# A minibinder against a DUF2004 domain

The binder covers a face of the target's β-sheet, together with a flanking helix and nearby loops. This surface, on a DUF2004 domain-containing protein from Planctomycetota, mixes nonpolar side chains with threonines and glutamates.

Target sequence: MDRVFEGHGIRFEYPDDWILHEQSSAEEITLTVHSPDTSFWSLTLIFDRPDPQRVLDTVLDTFREEYTEIDVYPSDVRLNDQPTLACELDFVCHELLGSAFLRAVATPDFTLFVLYQGADLELDERQPLLEKVTGSLTWETDSEELSDESPWRDIV

Starting binder: MSEEEKEEEEIKKQKEELRKLFDEAKEKAKKKGVSKKEQLEAAIKYFHIKGMFLAALIFENFDKEYFKKTAKSLKKKLKELIKEVEEMEEEQ

The binder's second helix supplies most of the interface. Each round makes substitutions in the baseline, the best binder so far. All structures and outcomes come from computing and comparing models, with nothing measured.

## The sheet and its flanking helix

Are tyrosine in place of Ala42 and histidine in place of Phe59 likely to harm binding?

Prediction: No, they are likely beneficial, and both enter the baseline. Binder Phe59 rests against target Thr30, whereas histidine hydrogen-bonds to target Glu28 and Thr30 and reaches Thr44, plausibly suiting this polar patch better. Binder Tyr42, like the alanine, only grazes target His94.

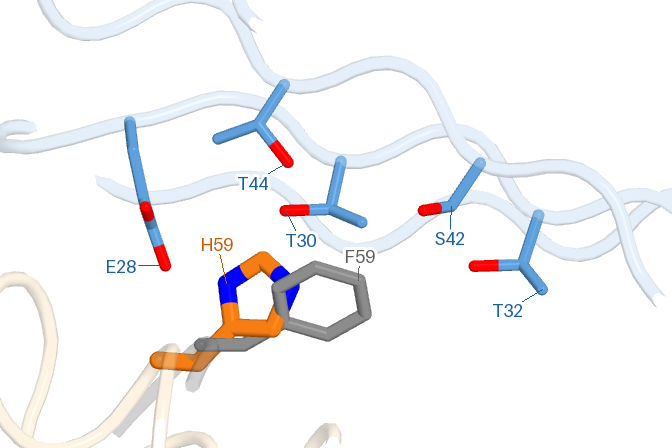
Histidine (orange) in place of Phe59 (gray), with target Glu28, Thr30 and Thr44 (blue). Each close-up shows one of several predicted models, with close polar atoms joined by dashes; only those that persist from model to model count as bonds in the text.

Do tyrosine in place of Leu54 and aspartate in place of Tyr66 weaken the interaction?

Prediction: Yes, the modelled interaction is far weaker, with no reliable placement of the binder. Tyrosine may crowd target Thr62, Phe63 and Glu66, where leucine fits, while aspartate may forfeit the ring's packing against target Gln23 and Thr30.

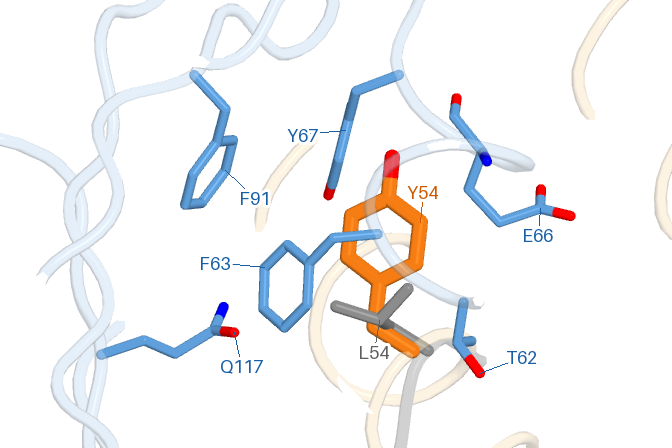
Tyrosine in place of Leu54, overlaid on the baseline pose, with target Thr62, Phe63 and Glu66.

Imagine the baseline with isoleucine in place of Lys50 and glutamate in place of Lys72. How would its affinity compare?

Prediction: Much lower affinity is expected. Binder Lys50 forms a salt bridge with target Glu66 and lies against Tyr67 and Cys93. Isoleucine loses the bridge and most of that packing, the likelier cause because binder position 72 makes no lasting contact either way.

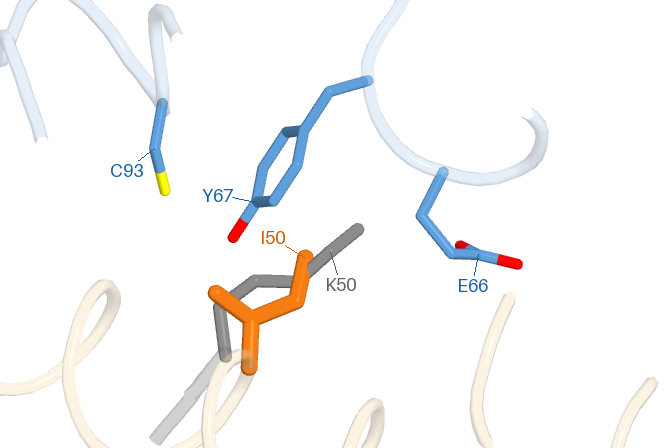
Isoleucine in place of Lys50, with target Glu66, Tyr67 and Cys93.

Can you tell whether threonine in place of Gly51 and leucine in place of Phe62 damage the interface?

Prediction: Yes, binding likely suffers greatly, and the binder's position becomes uncertain. Leucine may cover target Ile46, Pro50, Val55 and Thr58 less fully than the ring does. Branched threonine may also fit poorly beside target Phe40 and Gln117.

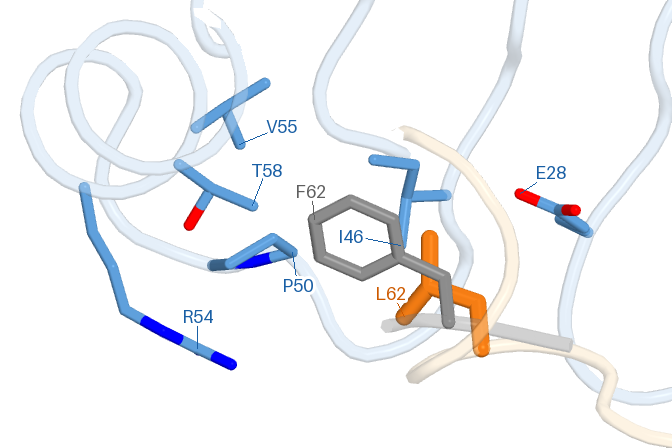
Leucine in place of Phe62, overlaid on the baseline pose, with target Ile46, Pro50 and Val55.

## Around target Thr38 and Gln117

Are isoleucine in place of Tyr42, serine in place of Ile44, asparagine in place of Gly51 and glycine in place of Leu57 likely to be harmful?

Prediction: Yes, likely very harmful. Asparagine gains a hydrogen bond to target Gln117, but serine loosens the contact with target Thr38, and glycine gives up packing against target Thr62 and Glu66. Glycine may also destabilize the binder's helix.

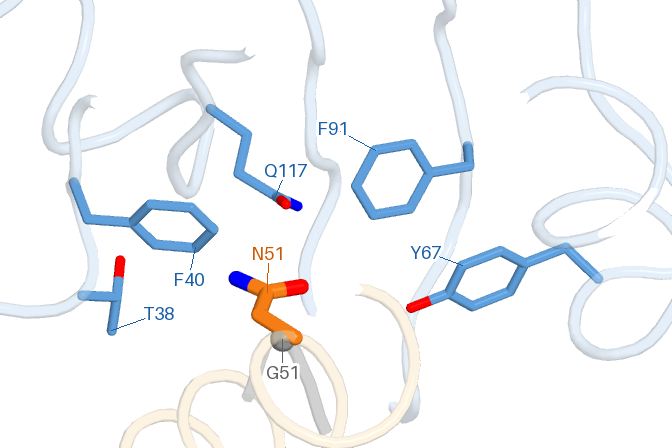
Asparagine in place of Gly51, with target Phe40, Tyr67 and Gln117.

Do lysine in place of Arg19, proline in place of Phe47, isoleucine in place of Leu54 and phenylalanine in place of His59 weaken the interaction?

Prediction: Yes, computed binding weakens sharply, and no dependable complex emerges. Binder Phe47 normally nestles among target Thr38, Phe91, Cys93, Leu96 and their neighbours. Proline removes that ring and probably distorts the helix, though the other substitutions may contribute.

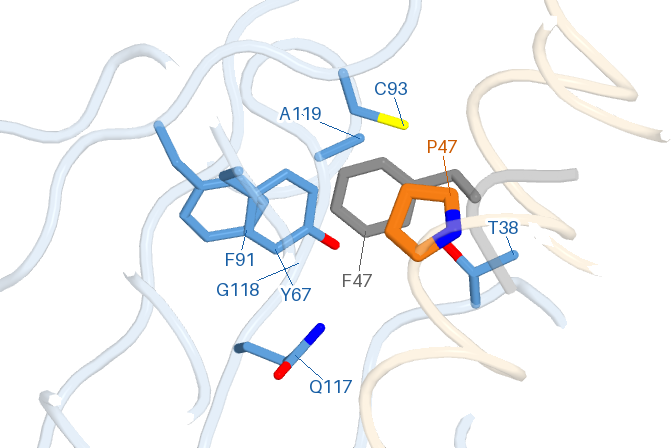
Proline in place of Phe47, with target Thr38, Phe91 and Cys93.

Suppose the binder has phenylalanine in place of Tyr42 and lysine in place of Ile44. How would its affinity compare?

Prediction: Higher affinity is expected, and both substitutions carry forward. Lysine keeps isoleucine's contact with target Thr38 and adds a salt bridge to Glu122. Phenylalanine settles against target His94, which tyrosine only brushes. Either could help, as could new hydrogen bonds from binder His48 and His59 to target His34 and Thr44, respectively.

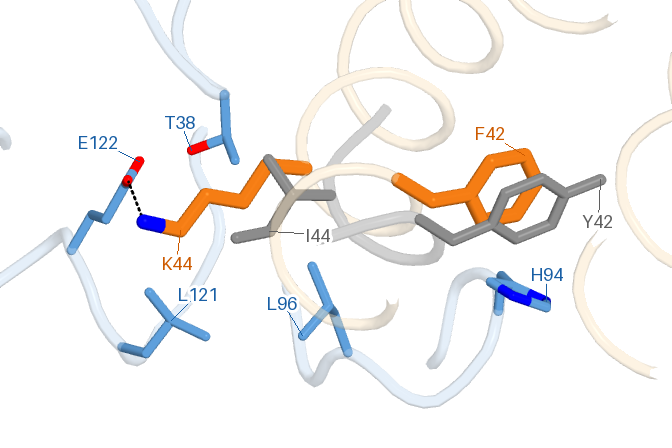
Lysine in place of Ile44 and phenylalanine in place of Tyr42, with target Thr38, His94 and Glu122.

## The nonpolar patches and target His34

Can you tell whether tyrosine in place of Met52 and methionine in place of Phe62 damage the interface?

Prediction: Yes, binding likely suffers. Tyrosine hydrogen-bonds to target His34, but binder His48 loses its own bond there. Binder Met62 largely leaves the patch around target Ile46 and Val55, suggesting a cost in nonpolar packing.

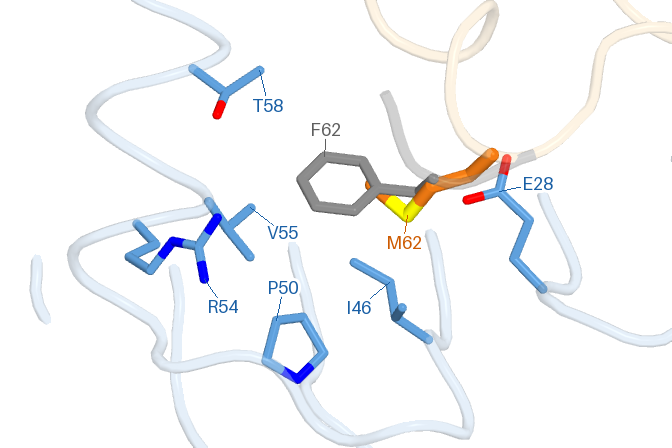
Methionine in place of Phe62, with target Ile46, Pro50 and Val55.

Are glutamine in place of Arg19, phenylalanine in place of Ala43, tryptophan in place of Phe47 and tyrosine in place of His59 likely to harm binding?

Prediction: Yes, likely severely. The binder shifts, perhaps to accommodate the larger rings. Tryptophan hydrogen-bonds to target Tyr67 but loses Cys93 and Leu96. Salt bridges to target Glu66 and Glu122 disappear, along with binder His59's hydrogen bonds.

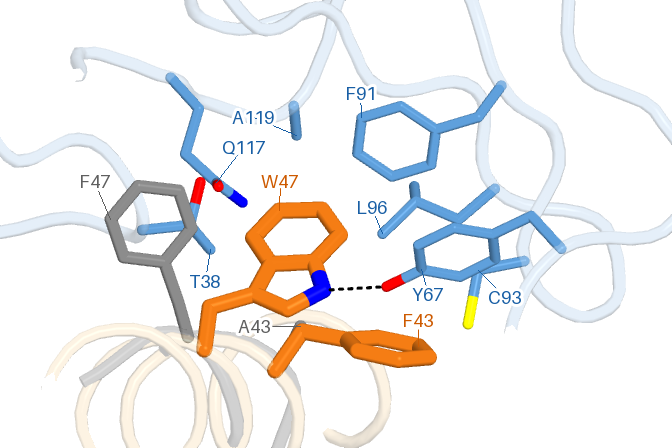
Tryptophan in place of Phe47 and phenylalanine in place of Ala43, with the baseline overlaid on the variant's pose near target Tyr67, Phe91 and Leu96.

Do arginine in place of Phe47 and phenylalanine in place of Leu54 weaken the interaction?

Prediction: Yes, modelled binding is far weaker, with no trustworthy arrangement to inspect. Burying a charge near target Phe91 and Leu96 is probably costly, and the new ring may crowd the target helix.

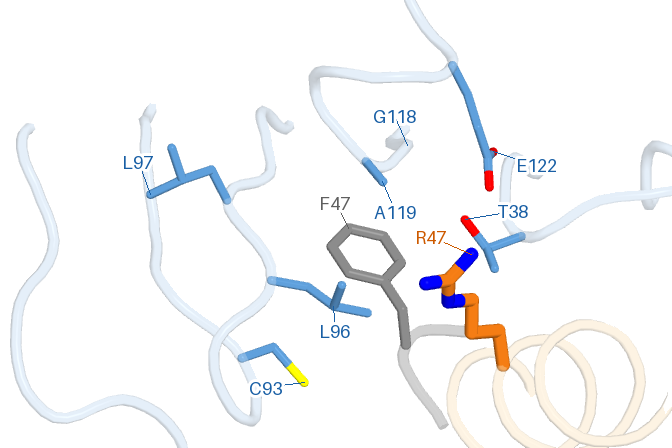
Arginine in place of Phe47, with target Thr38, Cys93 and Leu96.

Imagine valine in place of Met52 and glutamine in place of Thr70. How would affinity compare?

Prediction: Expected affinity is roughly unchanged, so the baseline stays. Methionine lies against target Thr32, His34 and Phe40, while valine only skims the latter two. A new hydrogen bond from binder His48 to target Thr38's backbone may compensate. Glutamine, like threonine, hardly reaches target Gln23.

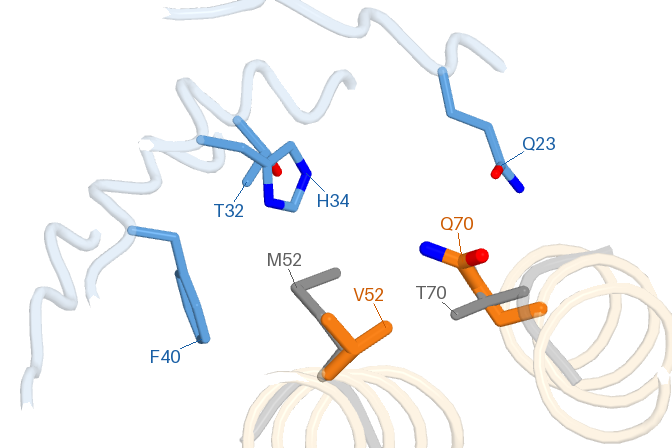
Valine in place of Met52 and glutamine in place of Thr70, with target Gln23, His34 and Phe40.

## Between target Phe63 and Phe91

Can you tell whether phenylalanine in place of Tyr46, asparagine in place of Gly51, histidine in place of Phe53 and valine in place of Leu54 damage the interface?

Prediction: No, binding likely holds about level, and the baseline stays. Asparagine adds hydrogen bonds to target Tyr67 and Gln117, while valine keeps most of leucine's contacts. The loss of binder Arg19's salt bridge and His48's hydrogen bonds may offset the gains.

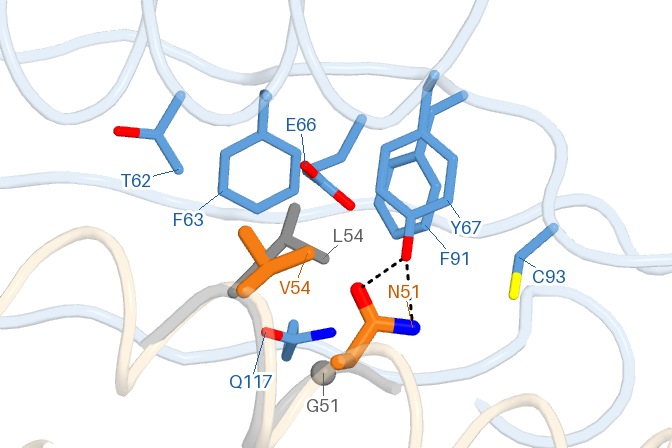
Valine in place of Leu54 and asparagine in place of Gly51, with target Phe63, Tyr67 and Gln117.

Are isoleucine in place of Phe47 and proline in place of Gly51 likely to be harmful?

Prediction: Yes, likely very harmful, and the binder cannot be placed with confidence. Isoleucine is nonpolar but may underfill the pocket by target Phe91, while proline probably disrupts the binder's main helix.

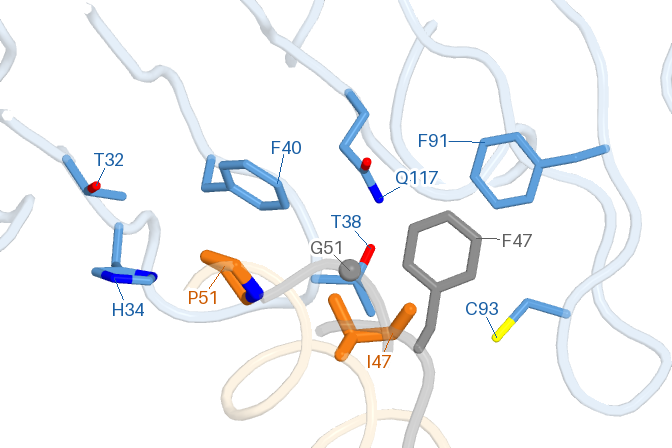
Isoleucine in place of Phe47 and proline in place of Gly51, with target Phe40, Phe91 and Gln117.

Do serine in place of Phe47 and lysine in place of Phe62 weaken the interaction?

Prediction: Yes, computed binding weakens greatly. Serine keeps only target Cys93 from the ring's contacts. Lysine turns from the target's Ile46 patch toward Glu27, Glu28 and Asp48, and its salt bridge with Asp48 apparently cannot repay the lost packing.

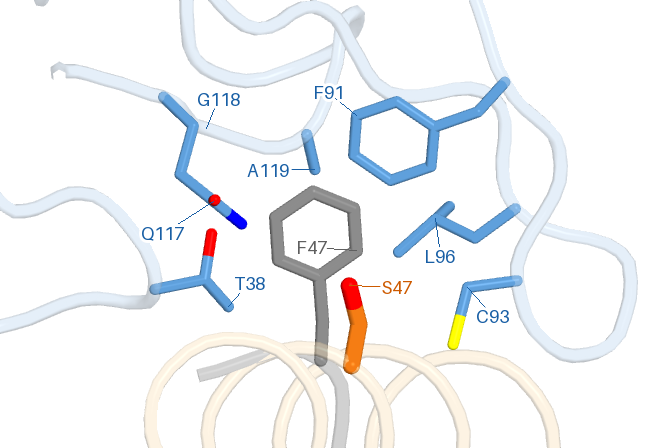
Serine in place of Phe47, with target Phe91, Cys93 and Leu96.

Picture phenylalanine in place of Leu40, asparagine in place of Phe47, valine in place of His48 and threonine in place of Asn61. How would affinity compare?

Prediction: Much lower affinity is expected. Asparagine hydrogen-bonds to target Cys93's backbone but vacates most of the pocket, and valine loses histidine's bonds to target His34 and Asp37. These losses seem to outweigh binder Phe40's added packing against target Leu96 and Leu121.

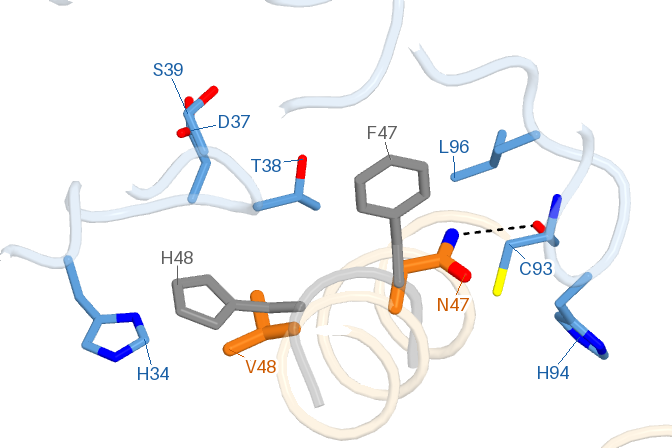
Asparagine in place of Phe47 and valine in place of His48, with target His34, Asp37 and Cys93.

Can you tell whether leucine in place of Gln14, lysine in place of Arg19, valine in place of Leu54 and methionine in place of Ala55 damage the interface?

Prediction: No, binding likely benefits, and all four are kept. Methionine reaches target Phe40 and Leu115, plausibly filling space that alanine leaves empty, though its effect is not isolated. Lysine preserves the salt bridge to target Glu66, and valine retains target Phe63, Glu66 and Tyr67. Binder position 14 stays off the interface.

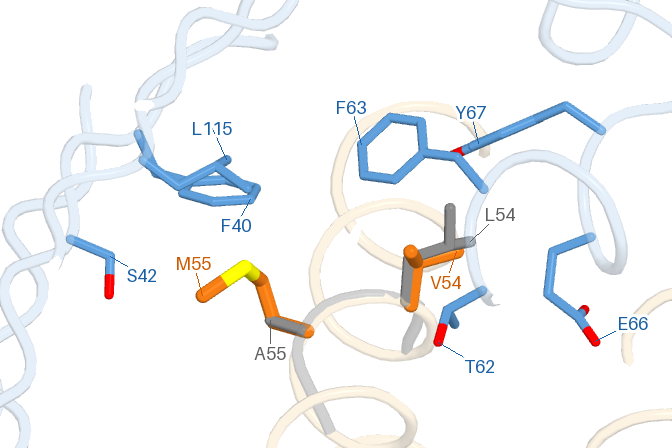
Valine in place of Leu54 and methionine in place of Ala55, with target Phe40, Phe63 and Leu115.

## The whole interface

The best design carries Leu14, Lys19, Phe42, Lys44, Val54, Met55 and His59. Its interface is confidently modelled, and its predicted binding is far better than the starting binder's.

Final binder: MSEEEKEEEEIKKLKEELKKLFDEAKEKAKKKGVSKKEQLEFAKKYFHIKGMFVMALIHENFDKEYFKKTAKSLKKKLKELIKEVEEMEEEQ

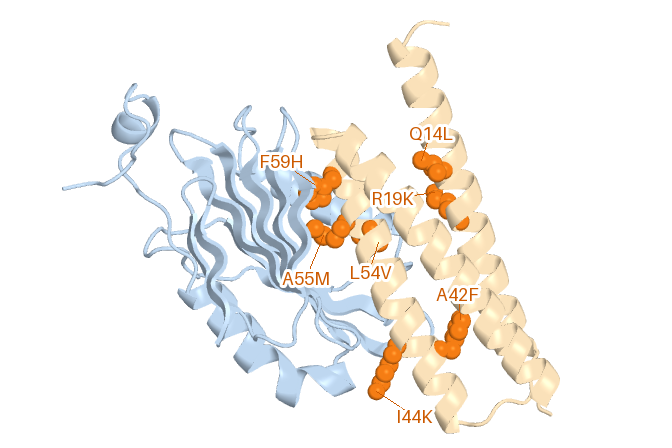
The final complex, with the target pale blue, the binder pale orange and side chains that differ from the start as orange spheres.

Every round combines substitutions, so preferences at single positions are inferences. The predictions favor two phenylalanine anchors on the binder: Phe47 beside target Phe91 and Leu96, and Phe62 over target Ile46 and Val55. Between them, they favor valine or leucine at binder position 54 and a long nonpolar side chain at 55.

Around this core, they favor polar partners: binder Lys50 and a positive residue at 19 for target Glu66, binder Lys44 for target Glu122, binder His48 for target His34, and binder His59 for target Glu28 and Thr44. They disfavor replacing either anchor, removing the charge at binder position 50, putting an aromatic ring at 54, or introducing proline into the main helix.